# Shaping a minibinder against 7,8-dihydroneopterin aldolase

Our target is 7,8-dihydroneopterin aldolase from Flavobacteriaceae, an enzyme of folate biosynthesis.

Target sequence: MGKIILKNVRCYSFHGCLKEESIVGSDYLVNLKVWGDLKKSASSDELADTIDYVLLNHIIKTEMSKPSKLLETVAQRINEKIFQKEPRVTKSVVTITKVCPPINGDVEGVSVKLKKKRDSKF

Starting minibinder, 90 residues: SSPLAERTKREIREKIEKAEREGKAYLAWYYALALIVKAYRESGSRRMARELVRLTRRELEKKLRETGNIQFKYSLKRFKYHPERALERQ

The two are predicted to dock like this:
């Protein structure tokens, strides 16, 4: 069982409940960890046998380009798309951080973290 | 400067004052930036948008100096880098 990590995927997106957020936008950082069996690809050296991180990056960029009010809504969509498009993924953890959020206080970022596991019953 | 720019400057000053009265001075920068983005979308003028950014920074600095309200410090900190990114995405 191995893990693939995408660190600080930079997105400029228009999520949020504040009216001005849909006008101005914000910087976001998306962190993704996915788990799957990497033994086959480690042996074969074949791209077809691995979990493609180019696909993972594309999923993140695409879903982050679709505005939502809540970050957990986007995080859930990202996890769902990963499981749909890459059956070899057994677990996925998405963290979405809004940088310089428009809230009271000296807060550098606000994060929502959502985990999804592949259930053998589904 | 243009009539759009002068109108937007007035709106920015009014929005900053209103934000303070409502206890939301920490949002003054974001309210102002929304007005600037709208003016940029209407005019296509990046030069005018940057003029409005400079005005907004000066107004927030003035408010912080005059009132000591810590919320204006939060607005200024966020306003340092965000405007260029927002304008770039239009």

The site on the target includes a short helix bearing Glu20, Ile23 and Val24, strand residues Tyr12 and Asp27, and a loop running through Cys100 to Asp106. The binder faces it with its second and fourth helices. Every structure and binding effect here is computed, not measured. Each candidate is compared with its parent, the best design so far.

## Ala34Ile + Lys77Arg

Is predicted binding preserved, improved, or reduced following Ala34Ile + Lys77Arg? Reduced. In the binder's second helix, Ile34 meets target Glu20 and Ile23, as alanine does. In its fourth, Arg77 keeps the salt bridge to target Asp106. Binder Val37 loses target Ile23, so the branched isoleucine may crowd its neighbours, though either replacement could be responsible.

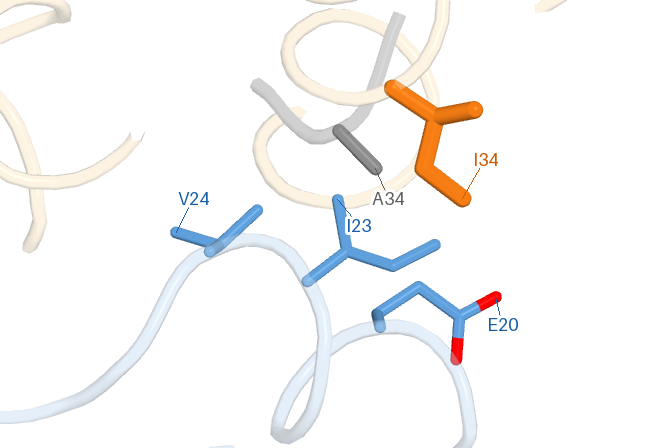
Ala34Ile beside target Glu20, Ile23 and Val24, with the old side chain gray, the new one orange and target residues blue. Dashes in these pictures mark polar contacts in a single prediction; only those that persist from model to model count as bonds in the text.

## Arg78Asn

Is modelled binding enhanced by Arg78Asn? Yes, enhanced. The fourth-helix arginine hydrogen-bonds to the target backbone at Pro101, Ile103 and Gly105, whereas asparagine only grazes target Cys100 and Pro101. Binder Trp29 gains contact with target Pro102. Perhaps confining a long, charged side chain against this loop costs more than its hydrogen bonds repay. This candidate becomes the parent.

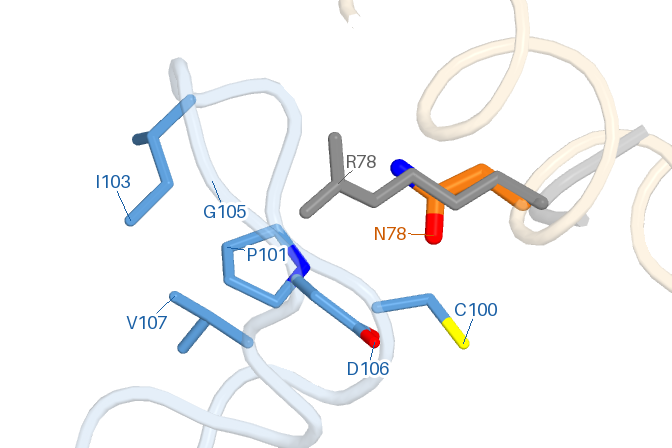
Arg78Asn beside target Cys100, Pro101, Ile103 and Gly105.

## Leu27Met + Tyr74Arg

Is Leu27Met + Tyr74Arg predicted to be the better binder? No, far worse. Binder Met27 keeps target Pro102 and adds Leu18. Binder Tyr74 lies along target Asn104, Gly105 and Asp106, while arginine hydrogen-bonds to Asn104 and loses Asp106. A flat ring may cover this loop better, but the two effects are not separated.

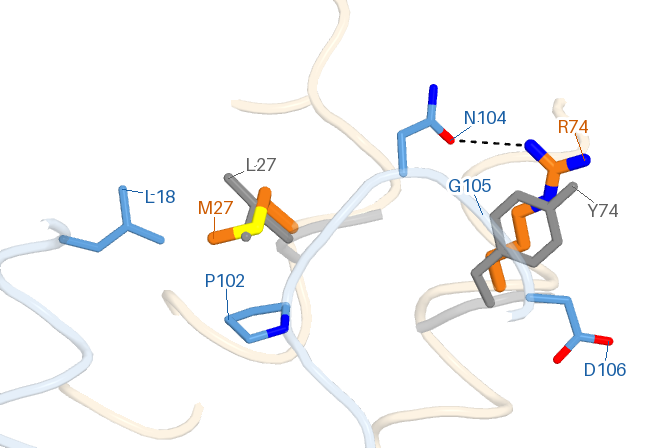
Leu27Met + Tyr74Arg with target Leu18, Pro102 and Asn104 to Asp106.

## Ala34Phe + Arg85Phe

What happens to predicted binding following Ala34Phe + Arg85Phe? It is greatly reduced. Binder Phe34 adds target Lys19 to alanine's contacts, while binder Phe85 keeps target Tyr12 but forfeits arginine's salt bridge to Asp27. Both crowding and the lost charge pair are plausible causes.

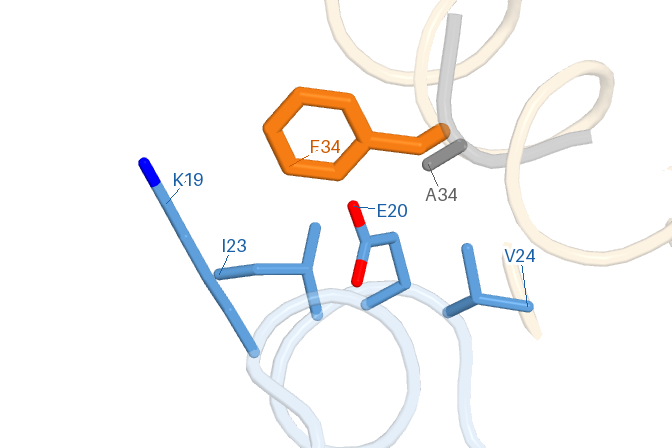
Ala34Phe with target Lys19, Glu20, Ile23 and Val24.

## Tyr30Leu + Val37Tyr

Does Tyr30Leu + Val37Tyr enhance computed binding? Yes, it does. In the binder's second helix, Leu30 gives up tyrosine's contact with target Glu21 and its hydrogen bond to the Gly25 backbone. It keeps target Glu20, Val24 and Pro102 and adds Leu18, a largely nonpolar group that plausibly suits leucine. Binder Tyr37 meets target Ile23, as valine does. We cannot divide the credit, and both replacements enter the parent.

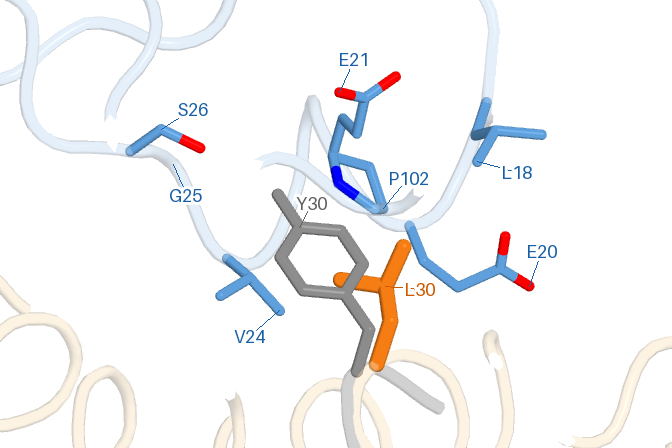
Tyr30Leu among target Leu18, Glu20, Val24 and Pro102.

## Tyr26Met + Lys77Arg

Should we expect Tyr26Met + Lys77Arg to bind better? No, it is predicted worse. Binder Tyr26 spans target Pro102, Ile103 and Asn104, but methionine reaches only Asn104. Binder Arg77 reproduces lysine's contacts, so suspicion falls on the missing ring, although arginine also appears in an earlier losing pair.

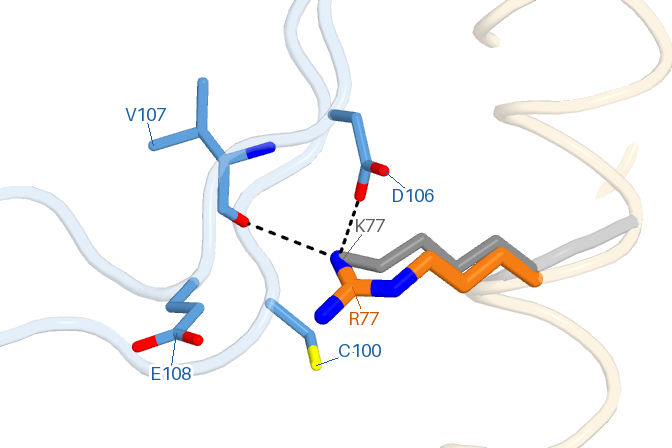
Lys77Arg with target Cys100, Asp106 and Val107.

## Ala86Ser

Does Ala86Ser preserve, improve, or reduce predicted binding? It preserves it. The fourth-helix alanine only brushes target Tyr12 and Val24, and serine hydrogen-bonds to Tyr12 and the Val24 backbone. These bonds may merely replace ones made with water. The parent keeps alanine.

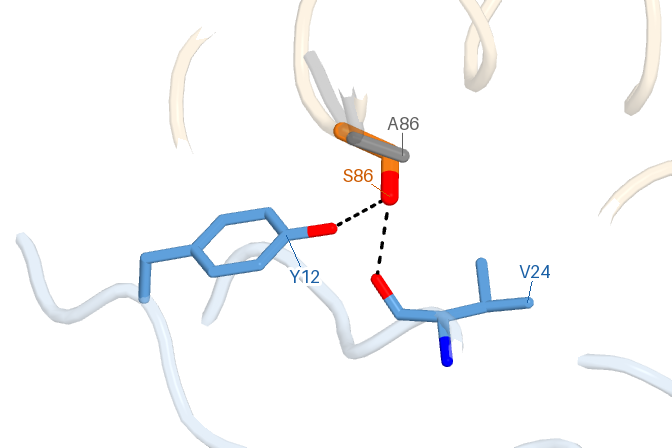
Ala86Ser with target Tyr12 and Val24.

## Leu30Phe + Gln71Ser

Is modelled binding enhanced by Leu30Phe + Gln71Ser? No, sharply diminished. Binder Phe30 trades target Leu18 for Glu21, resembling the earlier tyrosine. Binder Ser71 hydrogen-bonds to target Asn104, which glutamine simply rests against. An aromatic ring may fit this patch poorly, though the serine could share the blame.

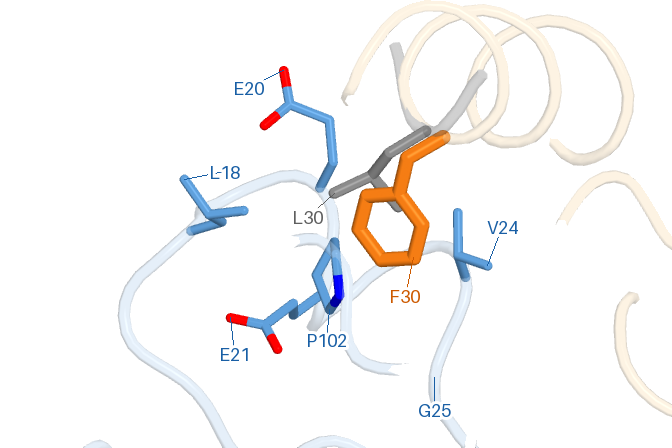
Leu30Phe among target Leu18, Glu21, Val24 and Pro102.

## Tyr26Arg + Lys38Met

Is Tyr26Arg + Lys38Met the better binder in prediction? No, much worse. Binder Arg26 leaves target Ile103 and Asn104, forming backbone hydrogen bonds and a salt bridge to target Asp106. Binder Met38 removes a positive charge near target Lys19 but finds no lasting contact. These sound like gains, yet the binder shifts, and its Leu27 and Trp29 both lose target Pro102. Lost packing may outweigh the new polar bonds.

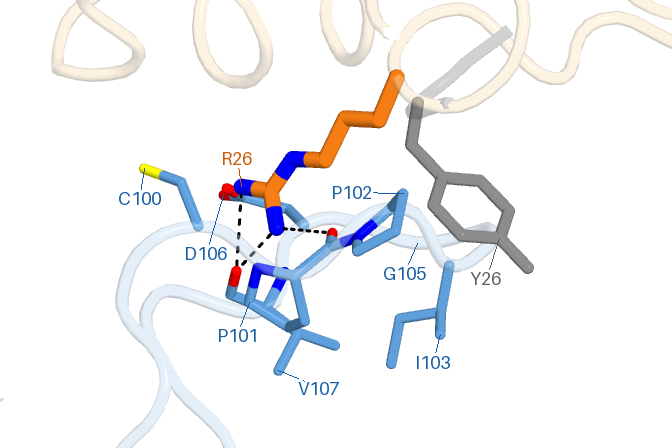
Tyr26Arg with target Pro101, Pro102, Asp106 and Val107, the old binder laid onto the new pose.

## Tyr26Arg + Leu27Phe

How does predicted binding fare following Tyr26Arg + Leu27Phe? It falls steeply. Binder Arg26 stays with target Ile103 and Asn104 but loses Pro102, as does binder Leu30. Binder Phe27 retains leucine's partners, target Leu18 and Pro102. The evidence again suggests that binder Tyr26 matters, though it is never replaced alone.

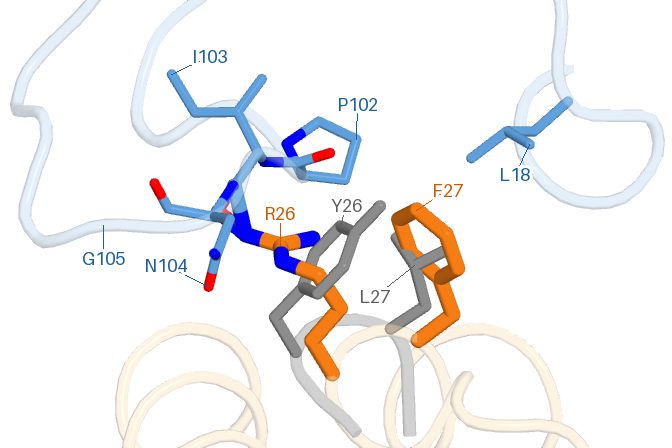
Tyr26Arg + Leu27Phe with target Leu18, Pro102, Ile103 and Asn104.

## Leu27Val + Ala86Gly

Is computed binding enhanced by Leu27Val + Ala86Gly? No, essentially unaltered. The shorter binder Val27 loses target Leu18 but holds Pro102, and binder Gly86, like alanine, hardly reaches the target. The lost contact appears dispensable, or is offset by new ones elsewhere. The parent stands.

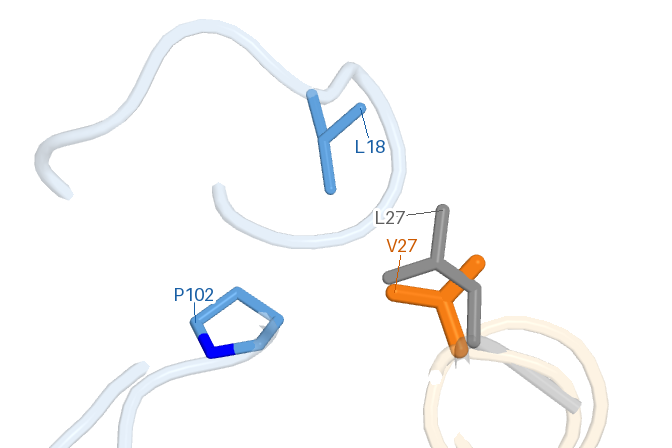
Leu27Val with target Leu18 and Pro102.

## Leu30Val

Is Leu30Val predicted to be the better binder? No, worse. Leucine reaches target Leu18, Glu20, Val24 and Pro102, and valine keeps only Glu20. Being hydrophobic is apparently not enough without the length to reach the nonpolar partners.

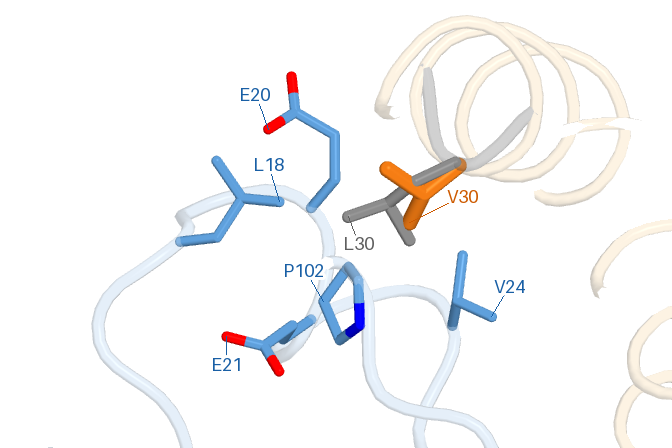
Leu30Val among target Leu18, Glu20, Val24 and Pro102.

## Leu33Tyr + Ala86Tyr

Is modelled binding preserved, improved, or reduced following Leu33Tyr + Ala86Tyr? Reduced. Binder Tyr33 keeps leucine's contact with target Val24, and binder Tyr86 presses against target Tyr12 and Val24. However, the binder's Lys77, Tyr81 and His82 lose interactions with target Val107, Val99 and Cys100, respectively. The added bulk may unseat the fourth helix.

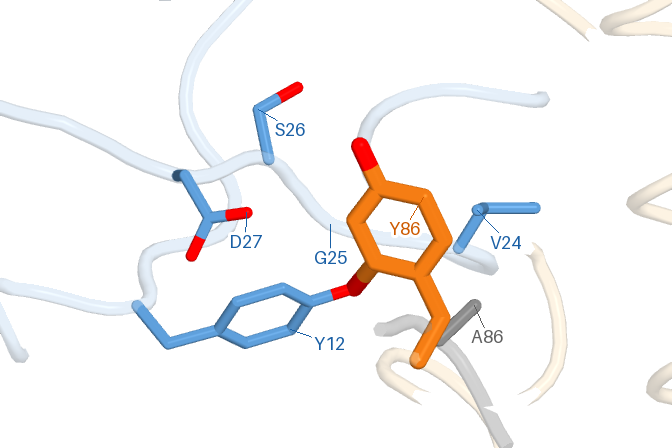
Ala86Tyr with target Tyr12 and Val24 to Asp27.

## Tyr37Val + Arg89Ile

Does Tyr37Val + Arg89Ile enhance predicted binding? Yes, it does. Binder position 37 returns to valine, still against target Ile23. At the end of the binder's fourth helix, Ile89 keeps arginine's contact with target Tyr12 and adds Phe14. A nonpolar side chain plausibly suits those rings, but the valine may also help, as binder Arg41 regains a hydrogen bond to the target's Ile23 backbone. Both replacements are carried forward.

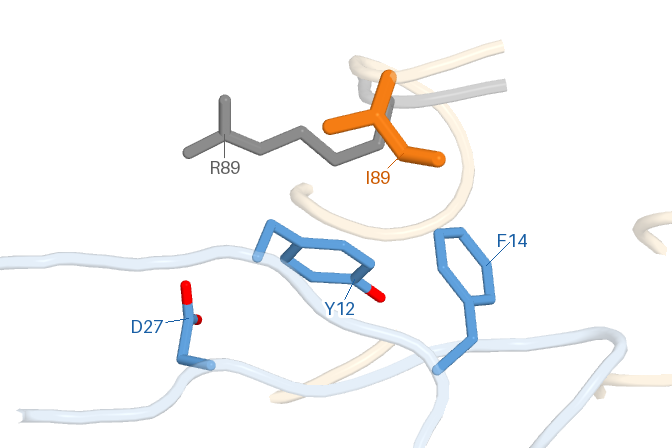
Arg89Ile with target Tyr12, Phe14 and Asp27.

## Leu30Gly

Should Leu30Gly make the better binder? No, it is predicted far worse. Glycine loses target Leu18 and Pro102 and scarcely meets Glu20 and Val24. Removing the side chain probably leaves a gap, and glycine may also loosen the helix.

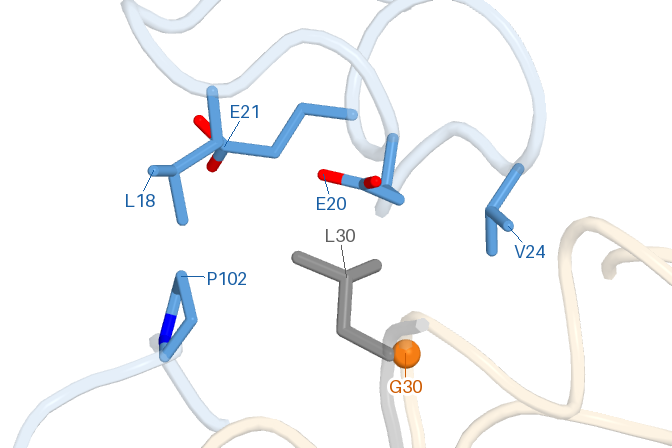
Leu30Gly among target Leu18, Glu20, Val24 and Pro102.

## Val37Leu + Lys77Leu

Does computed binding hold, rise, or fall with Val37Leu + Lys77Leu? It holds. Binder Leu37 adds target Val24 to Ile23, while binder Leu77 touches target Asp106 without lysine's salt bridge. Either that bridge contributes little or the added packing compensates. The parent is unchanged.

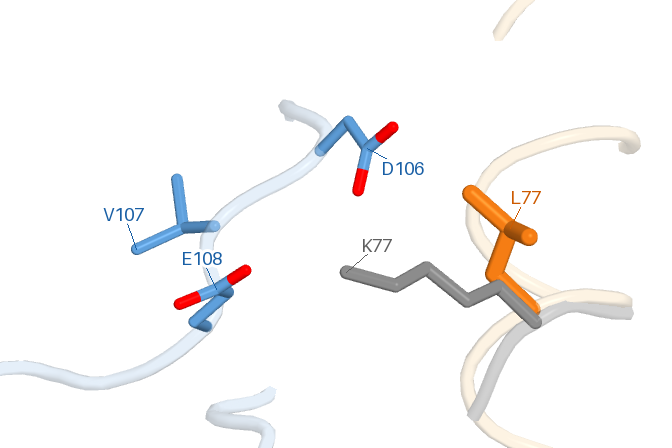
Lys77Leu with target Asp106, Val107 and Glu108.

## Ile89Tyr

Is predicted binding enhanced by Ile89Tyr? No, it is about the same. Tyrosine keeps target Tyr12 and loses Phe14, so the Phe14 contact seems not to be essential. The parent keeps isoleucine.

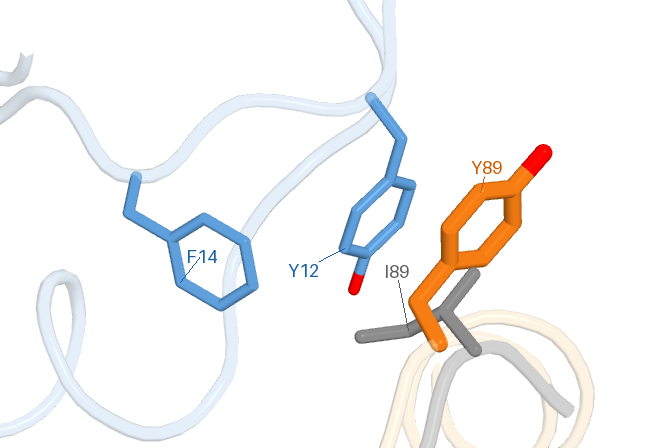
Ile89Tyr with target Tyr12 and Phe14.

## Tyr30Leu + Arg78Asn + Arg89Ile

The best design carries these three replacements and is predicted to bind far better than the start, with a confidently modelled interface.

Final sequence: SSPLAERTKREIREKIEKAEREGKAYLAWLYALALIVKAYRESGSRRMARELVRLTRRELEKKLRETGNIQFKYSLKNFKYHPERALEIQ

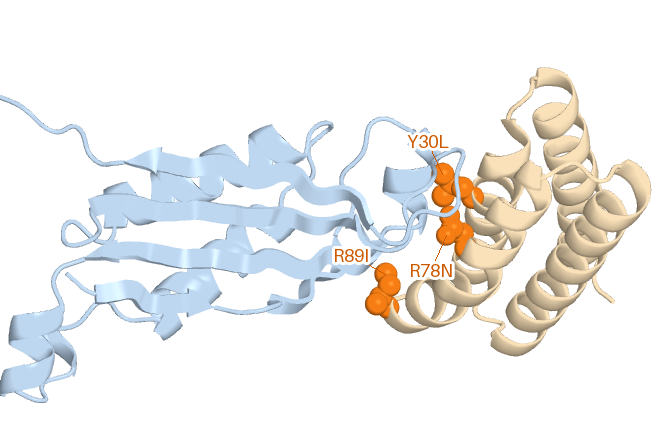
The whole final complex, target pale blue and binder pale orange, with Tyr30Leu + Arg78Asn + Arg89Ile as orange spheres.

So what does this target want? On the binder's second helix, the predictions most clearly favor Leu30, which spans target Leu18, Val24 and Pro102. Shorter side chains fare worse there, as do the aromatic candidates. Paired replacements also suggest keeping binder Tyr26 against the target loop and Ala34 small, while positions 27 and 37 tolerate some aliphatic variation.

On the binder's fourth helix, the predictions favor compact Asn78 over arginine. Less directly, they favor Tyr74 along the loop, Arg85 paired with target Asp27, and isoleucine or tyrosine at binder position 89 beside target Tyr12. They argue against candidates that add bulk at binder position 34, or at 33 and 86 together, and against trading broad packing for extra hydrogen bonds.